# Fitting an antibody to a BIG2 domain

How does an antibody grip a surface that offers few large side chains? The target here, a BIG2 domain-containing protein, presents a patch of strands and loops made mostly of small residues, with a few branched hydrophobic groups and two acids. A binder must cover the nonpolar parts while paying for any polar groups it takes out of water.

All the structures and shifts in binding described here come from computation, not experiment.

Target sequence: MPNQKTWTGKVGDTKTFTISAVPADASDAATVVAATTATSSDGAIATVTKNENGGFDGTIAAEGSATFAFTSGEFTTSINVTGQPAS

Starting antibody Fv: VH: EVQLVESGAEVKKPGSSVKVSCKASGDVSRNLFISWVRQAPGQGLEWMGGILIITGYTNYAQKFQGRVTITADESTSTAYMELSSLRSEDTAVYYCARLENLRTGGGRRVFALDVWGQGTTVTVSS VL: QSALTQPASVSGSLGQSVTISCTGSSSDGRNYDQFSWYQQHPGKAPNLMIYDTTRASGVSNRFSGSKSGNTASLTISGLQAEDEADYYCSSYLGNLRIVFGGGTKLTVL

Predicted complex (target, then binder):
């Protein structure tokens, strides 16, 4: 699960998200975290990419709203992202 | 103002590839989106794919998936479109256009193609 | 078949008004919302005329856009000879994706 449900930022902002299994001590927790992928509902508004540390880096590219969906097998959770003007 | 300048016309044989460039100049934003749209003779406009230059985020039309590759050089504000395994049906004018997040009179944001290159003619013939 | 349906041609006399429709497919499960209109003269690149219902910068107020449900409309009033062109609607589908209608040839009589 990501550590937050929303991200509101300005065009140009970046942020790193961490993902943890629930429960954290599940026998497959490391596998679930390692298998997590992420997509954006509109990569023109905000992008999300997996980083070297098993987390995810987000970038806000335009004003508007998008959703980052994090998926591992049949498990899915999301973050609502809002881009605001850069200044 | 932003201007998009495309590379020159190409004549290609079936089975080969073509790479068209699109250089943005003027007051270019770091958040530059470039779309590629083609038009066969006497036909309509057909979206091929697009890229956000600063991240390399791309998306392609299903029809071209596997044959088209869109890349960019952020340092020169240039996008490239490469189409492989060319056929005679790929003869067309290839446009690049800026996808811009425009503010409406009601305040909402809408994406549209507000600046266009002049087009690159690609002819595929034996 | 385009997901956006336009008439293949329309015509009008000098000084009159014409309206070009653009209807999104109901069968693909999408709500078509972010419509835009482009004008293309022969041998030239398209020009953005209307985004949503807003005129693009420098576009004559003879051009207006409207939208109802899954249908967008472009109305050109006071037709002039230079309005004779091809007109394309488009919809932005998210994730950089755009779909165009098949285009409408406007003939000014």

Residues are numbered sequentially along each chain, and the antibody's are marked heavy or light. Each trial makes one or two swaps in the working design, the best found so far, and is judged against it.

## Trial 1

The starting antibody has no reliable placement on the target, so its contacts are unknown. What follows from heavy N31->P/N101->E, in CDR-H1 and CDR-H3?

The variant ranks lower, and the start remains the working design. Its placement is also uncertain, so no contact explains the decline.

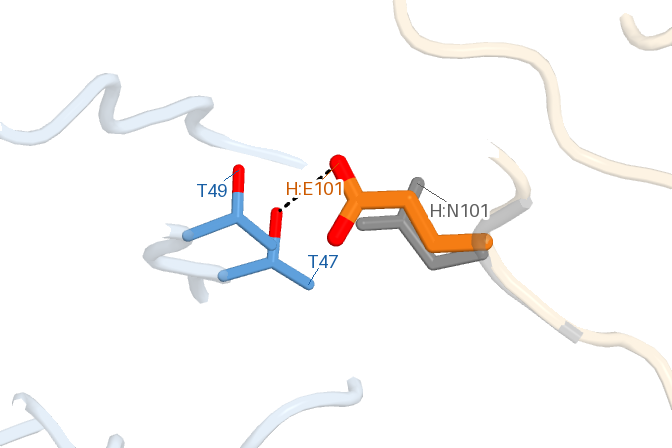
Heavy N101->E near target T47 and T49, with the old binder laid onto the new pose (old side chain gray, new one orange, target residues blue). Dashes in these pictures mark polar contacts in a single prediction; the text counts only contacts that most of the models share.

## Trial 2

Heavy N31 still has no known partner. How does heavy N31->L fare alone?

Predicted affinity increases, and the swap is kept. The antibody now takes a defined position, with heavy L31 against target V11 and A61. Leucine is close to asparagine in size but nonpolar, which probably suits this small hydrophobic patch.

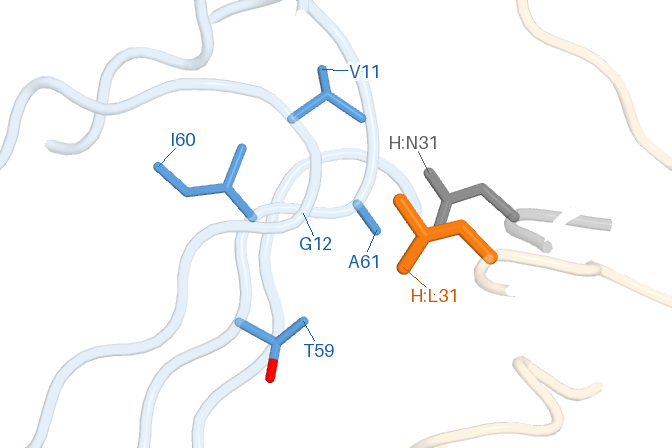
Heavy N31->L beside target V11, G12 and A61.

## Trial 3

Heavy N101 rests on target A62 and hydrogen-bonds to the backbone of target E63, while light Q34 in CDR-L1 has no lasting contact. What does heavy N101->R / light Q34->E do?

The pair ranks far higher, and both swaps carry forward. Heavy R101 makes the same contacts as the asparagine, and light E34 finds no steady partner, so the contacts do not explain the gain. A positive charge near acidic target E63 may help, but neither swap can be credited alone.

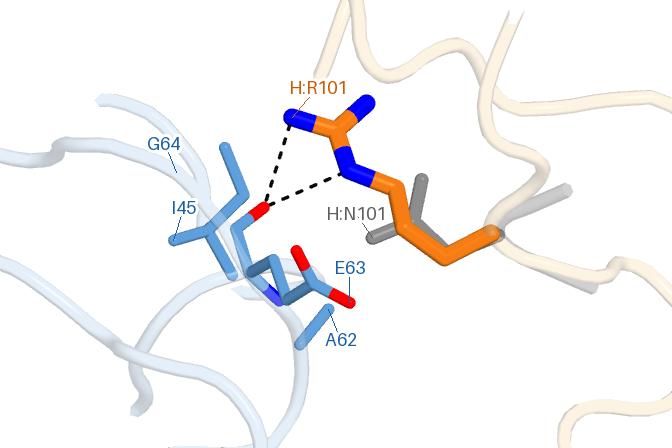
Heavy N101->R beside target I45, A62 and E63.

## Trial 4

In CDR-H3, heavy R101 meets target A62 and the backbone of target E63, and heavy R103 forms a salt bridge with that glutamate. What happens with heavy R101->N/R103->P?

Predicted affinity decreases sharply, so both arginines stay. Heavy N101 preserves its position's contacts, but heavy P103 no longer engages the target. The lost salt bridge, the removal of two positive charges and proline's constraint on the loop could all contribute.

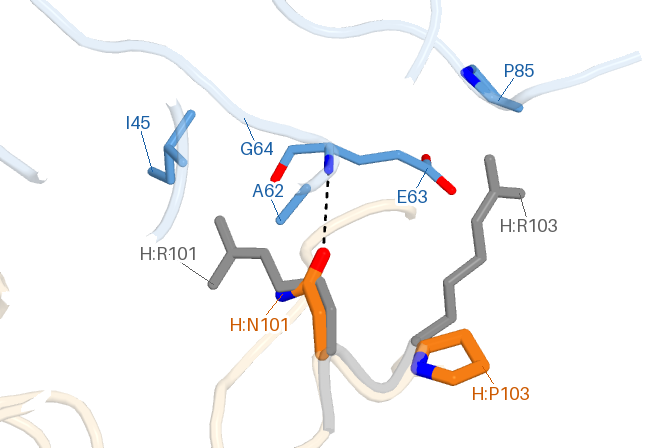
Heavy R101->N/R103->P near target A62, E63 and P85.

## Trial 5

Light N95 in CDR-L3 hydrogen-bonds to the backbone of target S41 and G43. It also lies against target D42 and bonds to it through its own backbone. How does light N95->D compare?

It is expected to be a much weaker binder and is dropped. Light D95 keeps the bonds to target D42 and G43, loses the one to target S41, and puts a negative charge beside the target's aspartate. Heavy R101 also loses its packing with target A62, as does light Y92 with target D42. Repulsion and the missing amide donor plausibly unsettle the interface in this version of the loop.

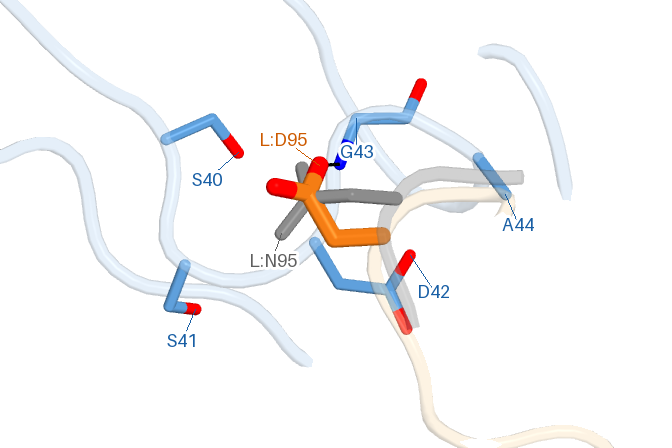
Light N95->D beside target S41, D42 and G43.

## Trial 6

Heavy L52 in CDR-H2 only grazes target T47 and A61, and light G94 just reaches target D42. What comes of heavy L52->R / light G94->R?

The design ranks far lower and is set aside. Heavy R52 presses on target A61 and light R94 on target D42, but heavy T55 leaves target T59 and light N95 loses its bond to target S41. The long side chains may make room for themselves at their neighbours' expense.

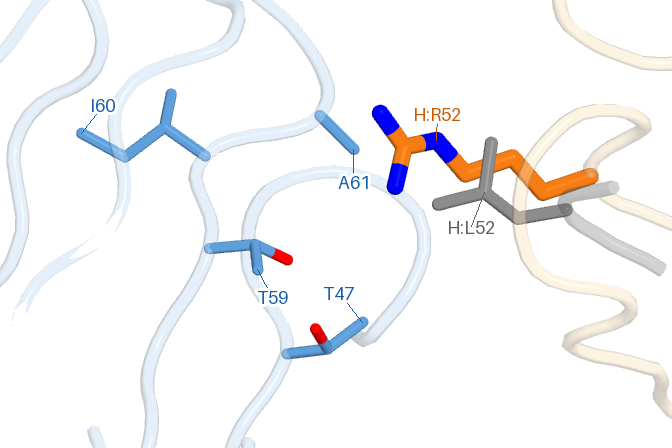
Heavy L52->R near target T47, T59 and A61.

## Trial 7

Heavy R109 lies along target E63 and forms a salt bridge with it, whereas light N31 has no regular partner. Does heavy R109->S / light N31->R change the ranking?

The ranking is about level, and the working design stands. Heavy S109 still touches target E63, now with a hydrogen bond, and light R31 makes no steady contact. The hydrogen bond may stand in for the salt bridge, or the added arginine may compensate by preserving the net charge.

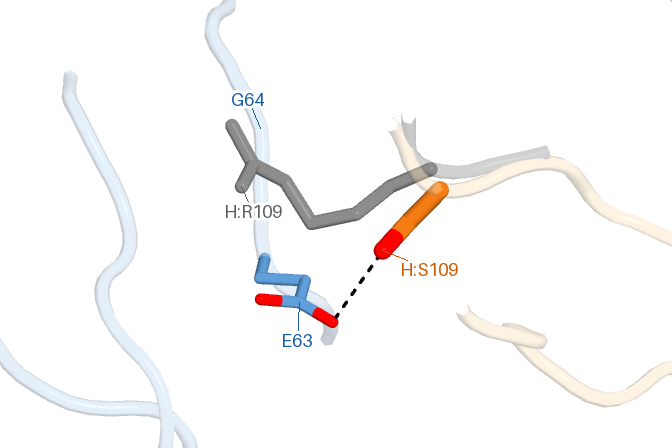
Heavy R109->S beside target E63 and G64.

## Trial 8

Heavy L31 sits against target V11, and heavy L52 brushes target T47 and A61. What is the effect of heavy L31->T/L52->F?

Predicted affinity decreases greatly, and both leucines stay. The antibody can no longer be placed with confidence, so its new contacts are unknown. Threonine may be too short and polar, or phenylalanine too bulky.

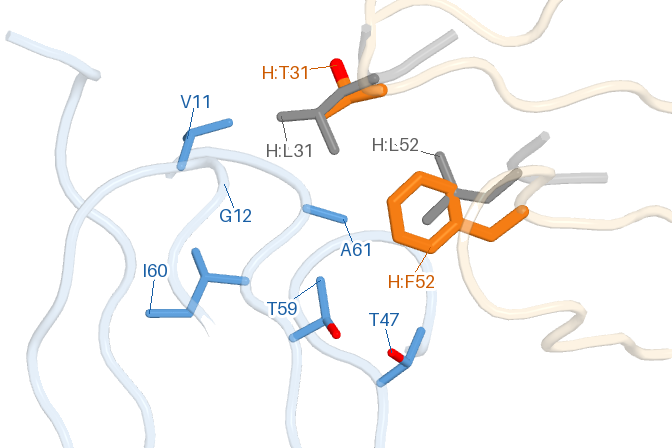
Heavy L31->T/L52->F near target V11, T47 and A61.

## Trial 9

Near the contact between heavy L31 and target V11, heavy F33 covers target A44 and A61. Where does heavy L31->V/F33->T rank?

It ranks far lower and is discarded. Neither new residue holds a steady contact, although heavy L52 settles against target A61. Both replacements are shorter, and they probably cannot reach a surface whose own side chains project so little.

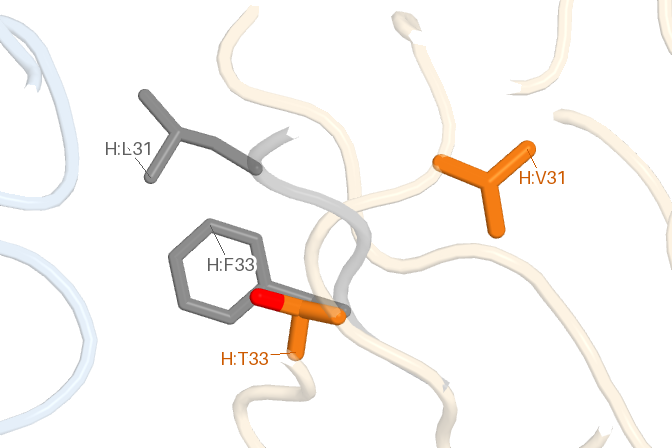
Heavy L31->V/F33->T, with the old binder laid onto the new pose and no target residue close enough to draw.

## Trial 10

Heavy R101 touches target A62 and bonds to the backbone of target E63, while light G94 skims target D42. What about heavy R101->L / light G94->N?

A much weaker binder is expected, so neither swap is kept. Light N94 meets target D42 and bonds to the backbone of target S41. Heavy L101 leans on target E63 but loses both earlier contacts. Leucine's side chain has no hydrogen-bond donor, unlike arginine or asparagine, which may be costly. So may losing the glycine's flexibility.

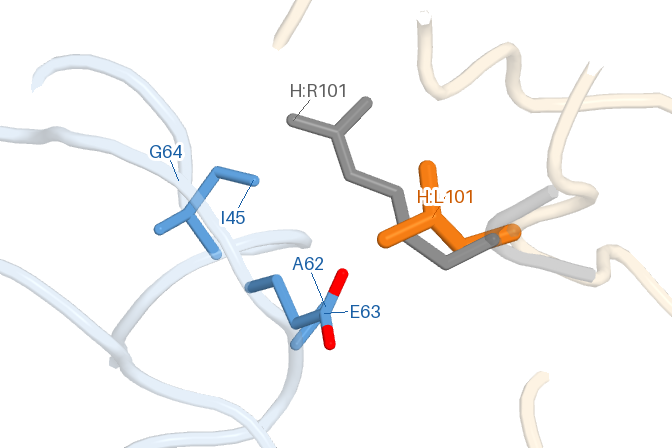
Heavy R101->L beside target I45, A62 and E63.

## Trial 11

Light N95 makes hydrogen bonds with target S41, D42 and G43, and light L96 rests on target A44. How does light N95->D/L96->A turn out?

It ranks higher and becomes the working design. Light D95 makes the same contacts as in trial 5, still close to the like charge of target D42. Light A96 only brushes target D42 and A44, while heavy L52 gains packing against target A61.

This variant differs from that of trial 5 only by light L96->A, so the alanine turns a large predicted loss into a gain. Perhaps the smaller side chain lets the antibody seat itself better. Whether the aspartate adds anything is unknown, since the alanine is not tested beside light N95.

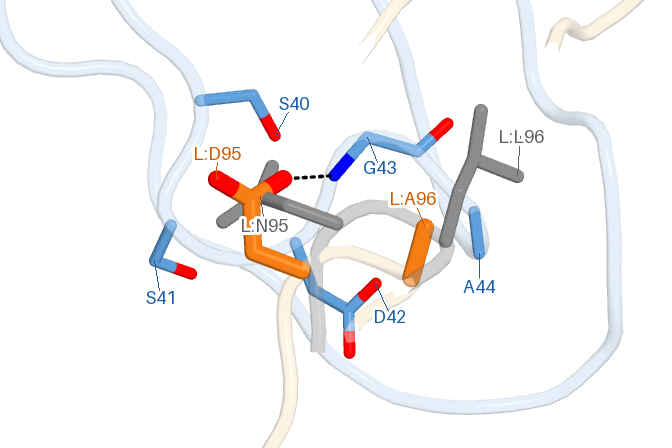
Light N95->D/L96->A along target S40 to A44.

## Trial 12

Heavy L31 now contacts target V11, G12 and A61, and light Y92 both touches and hydrogen-bonds to target D42. What does heavy L31->Y / light Y92->L bring?

Predicted affinity decreases steeply, and the pair is dropped. No dependable placement emerges to show why. Tyrosine may crowd the hydrophobic patch, and leucine lacks a hydroxyl to offer target D42.

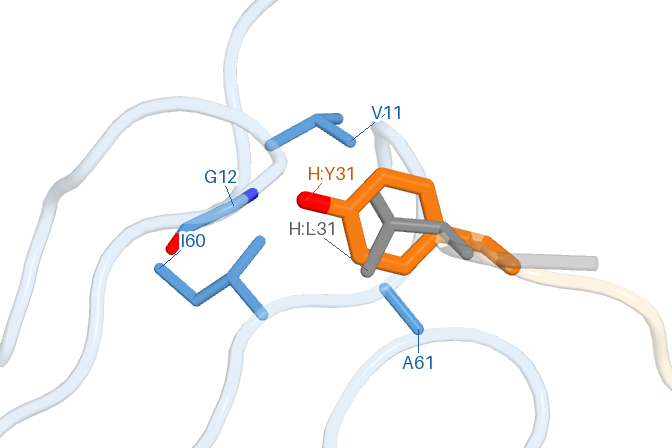
Heavy L31->Y near target V11, G12 and A61.

## Trial 13

With heavy L31 against target V11, G12 and A61, how does the isomeric swap heavy L31->I compare?

Predicted affinity is essentially unchanged, and leucine stays. Heavy I31 contacts target G12 and A61, though not target V11. This suggests that size and nonpolar character matter more here than exact branching.

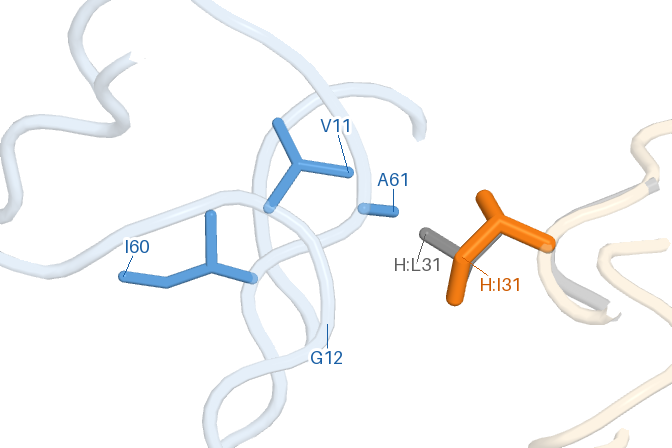
Heavy L31->I near target V11, G12 and A61.

## Trial 14

Light D95 hydrogen-bonds with target D42 and G43, and light A96 lightly touches target D42 and A44. What results from light D95->T/A96->W?

The variant ranks far lower and is not kept. Its position on the target is uncertain. Tryptophan may be too large where trimming a leucine helped, though threonine's branching could also disturb the loop.

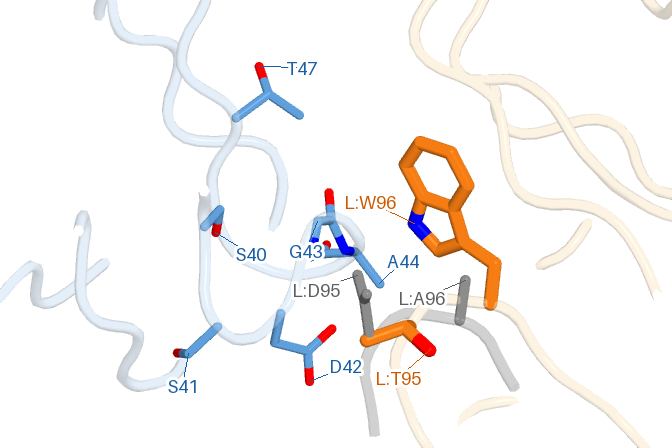
Light D95->T/A96->W near target D42, G43 and A44.

## Trial 15

Heavy F111 in CDR-H3 spans target A44, I45 and A62, while light D95 holds target D42 and G43. How does heavy F111->Y / light D95->S fare?

It is expected to be a far weaker binder, and the working design stands. Without a trustworthy placement, the cause is unresolved. The added hydroxyl might be buried among nonpolar groups, or serine might fall short of the target backbone.

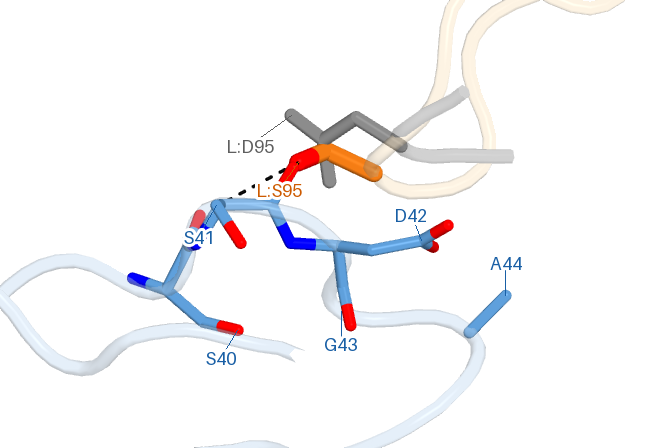
Light D95->S near target S41, D42 and G43.

## Trial 16

Heavy V28 has no persistent contact, and light A96 only grazes target D42 and A44. What happens after heavy V28->I / light A96->G?

This design ranks lower and is set aside. Heavy I28 still lacks a partner and light G96 grazes the same residues, so the contacts offer no explanation. Glycine may loosen CDR-L3, but an indirect effect of the isoleucine is also possible.

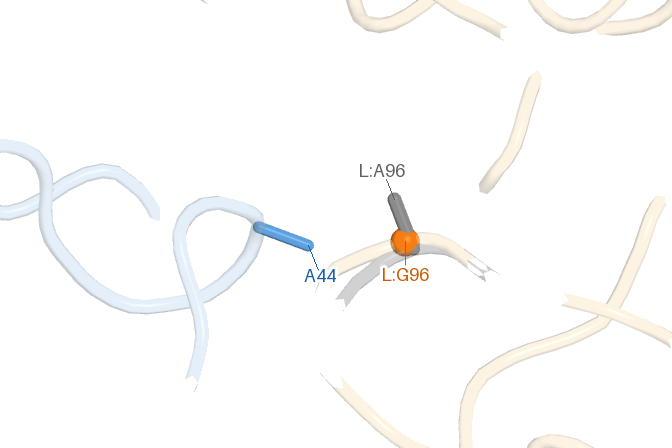
Light A96->G beside target A44.

## Trial 17

Heavy L31 covers target V11, G12 and A61, and light A96 sits at the edge of target D42 and A44. Where does heavy L31->N / light A96->G land?

Predicted affinity decreases markedly, and neither swap carries forward. Heavy N31 touches target A61 and bonds to its backbone, but gives up target V11 and G12. Heavy R30 also loses its bond to the backbone of target G12, while light G96 keeps its faint contacts. The fall exceeds that of trial 16, which shares the glycine, suggesting that a new hydrogen bond does not replace leucine's nonpolar contact.

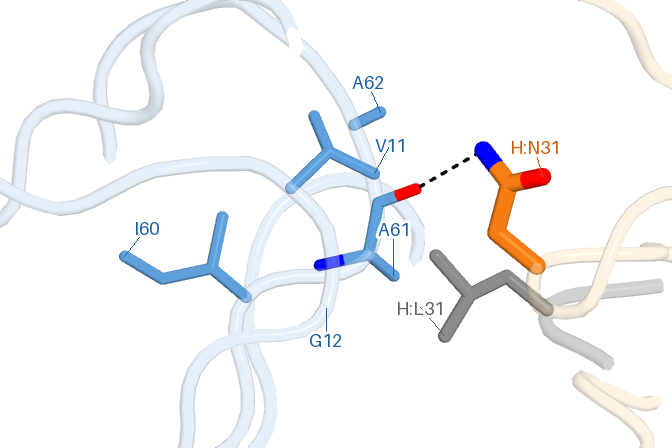
Heavy L31->N near target V11, G12 and A61.

## Trial 18

Heavy L52 lies against target A61, and light D95 bonds with target D42 and G43. What does heavy L52->F / light D95->I do?

The pair ranks far lower and is dropped. As in trial 8, which also has heavy F52, no reliable placement is found. The ring may be too bulky, or isoleucine may suit the polar target loop poorly, but neither is tested alone.

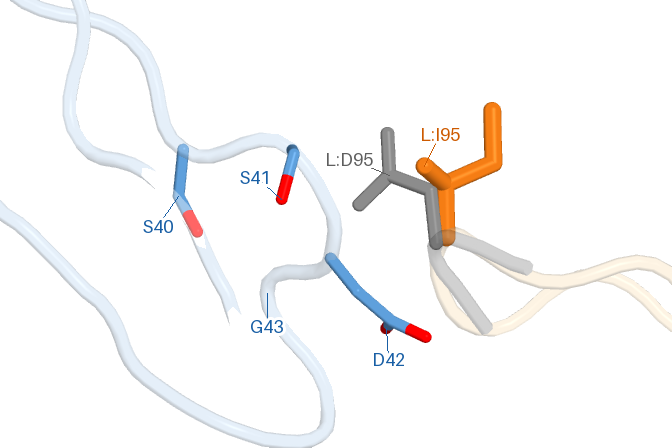
Light D95->I near target S41, D42 and G43.

## The resulting design

The best design overall comes from trial 11 and carries heavy N31->L/N101->R and light Q34->E/N95->D/L96->A. It ranks far higher than the start, and its interface is predicted with moderate confidence.

Final sequence: VH: EVQLVESGAEVKKPGSSVKVSCKASGDVSRLLFISWVRQAPGQGLEWMGGILIITGYTNYAQKFQGRVTITADESTSTAYMELSSLRSEDTAVYYCARLERLRTGGGRRVFALDVWGQGTTVTVSS VL: QSALTQPASVSGSLGQSVTISCTGSSSDGRNYDEFSWYQQHPGKAPNLMIYDTTRASGVSNRFSGSKSGNTASLTISGLQAEDEADYYCSSYLGDARIVFGGGTKLTVL

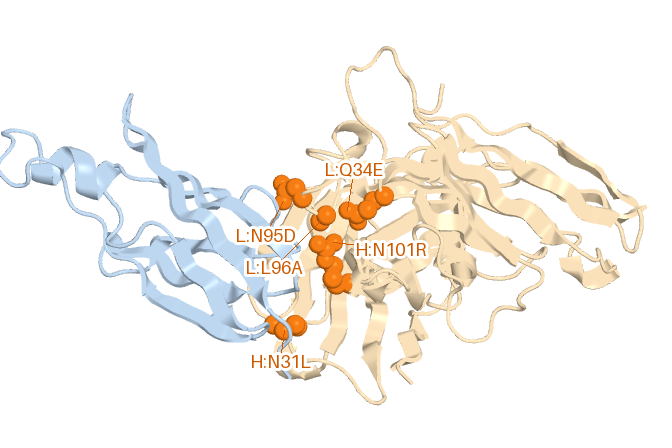
The whole final complex, with the target pale blue, the binder pale orange and side chains that differ from the start as orange spheres.

## What this target wants from a binder

The predictions favor hydrophobic side chains long enough to reach the target's small residues. The clearest case is leucine or isoleucine at heavy 31, over the patch formed by target V11, G12 and A61. Heavy F33 covers target A44, heavy L52 meets target A61, and heavy F111 spans target A44, I45 and A62. Heavy T55 and Y57 extend the packing to target T59, G43 and T47.

Around these contacts, the favored design supplies hydrogen-bond donors. Heavy R30 bonds to the backbone of target G12 and heavy R101 to that of target E63. Heavy R109 pairs with the same glutamate, though serine is tolerated there in one double swap. Light Y92 and D95 engage the target loop at D42 and G43, with the aspartate favored only beside alanine at light 96.

The predictions argue against pairing light D95 with light L96. More tentatively, since these swaps came in pairs, they disfavor short, polar or aromatic residues at heavy 31, shrinking heavy F33, removing heavy R101 and R103 together, and adding bulk at heavy 52, light 94 or light 96.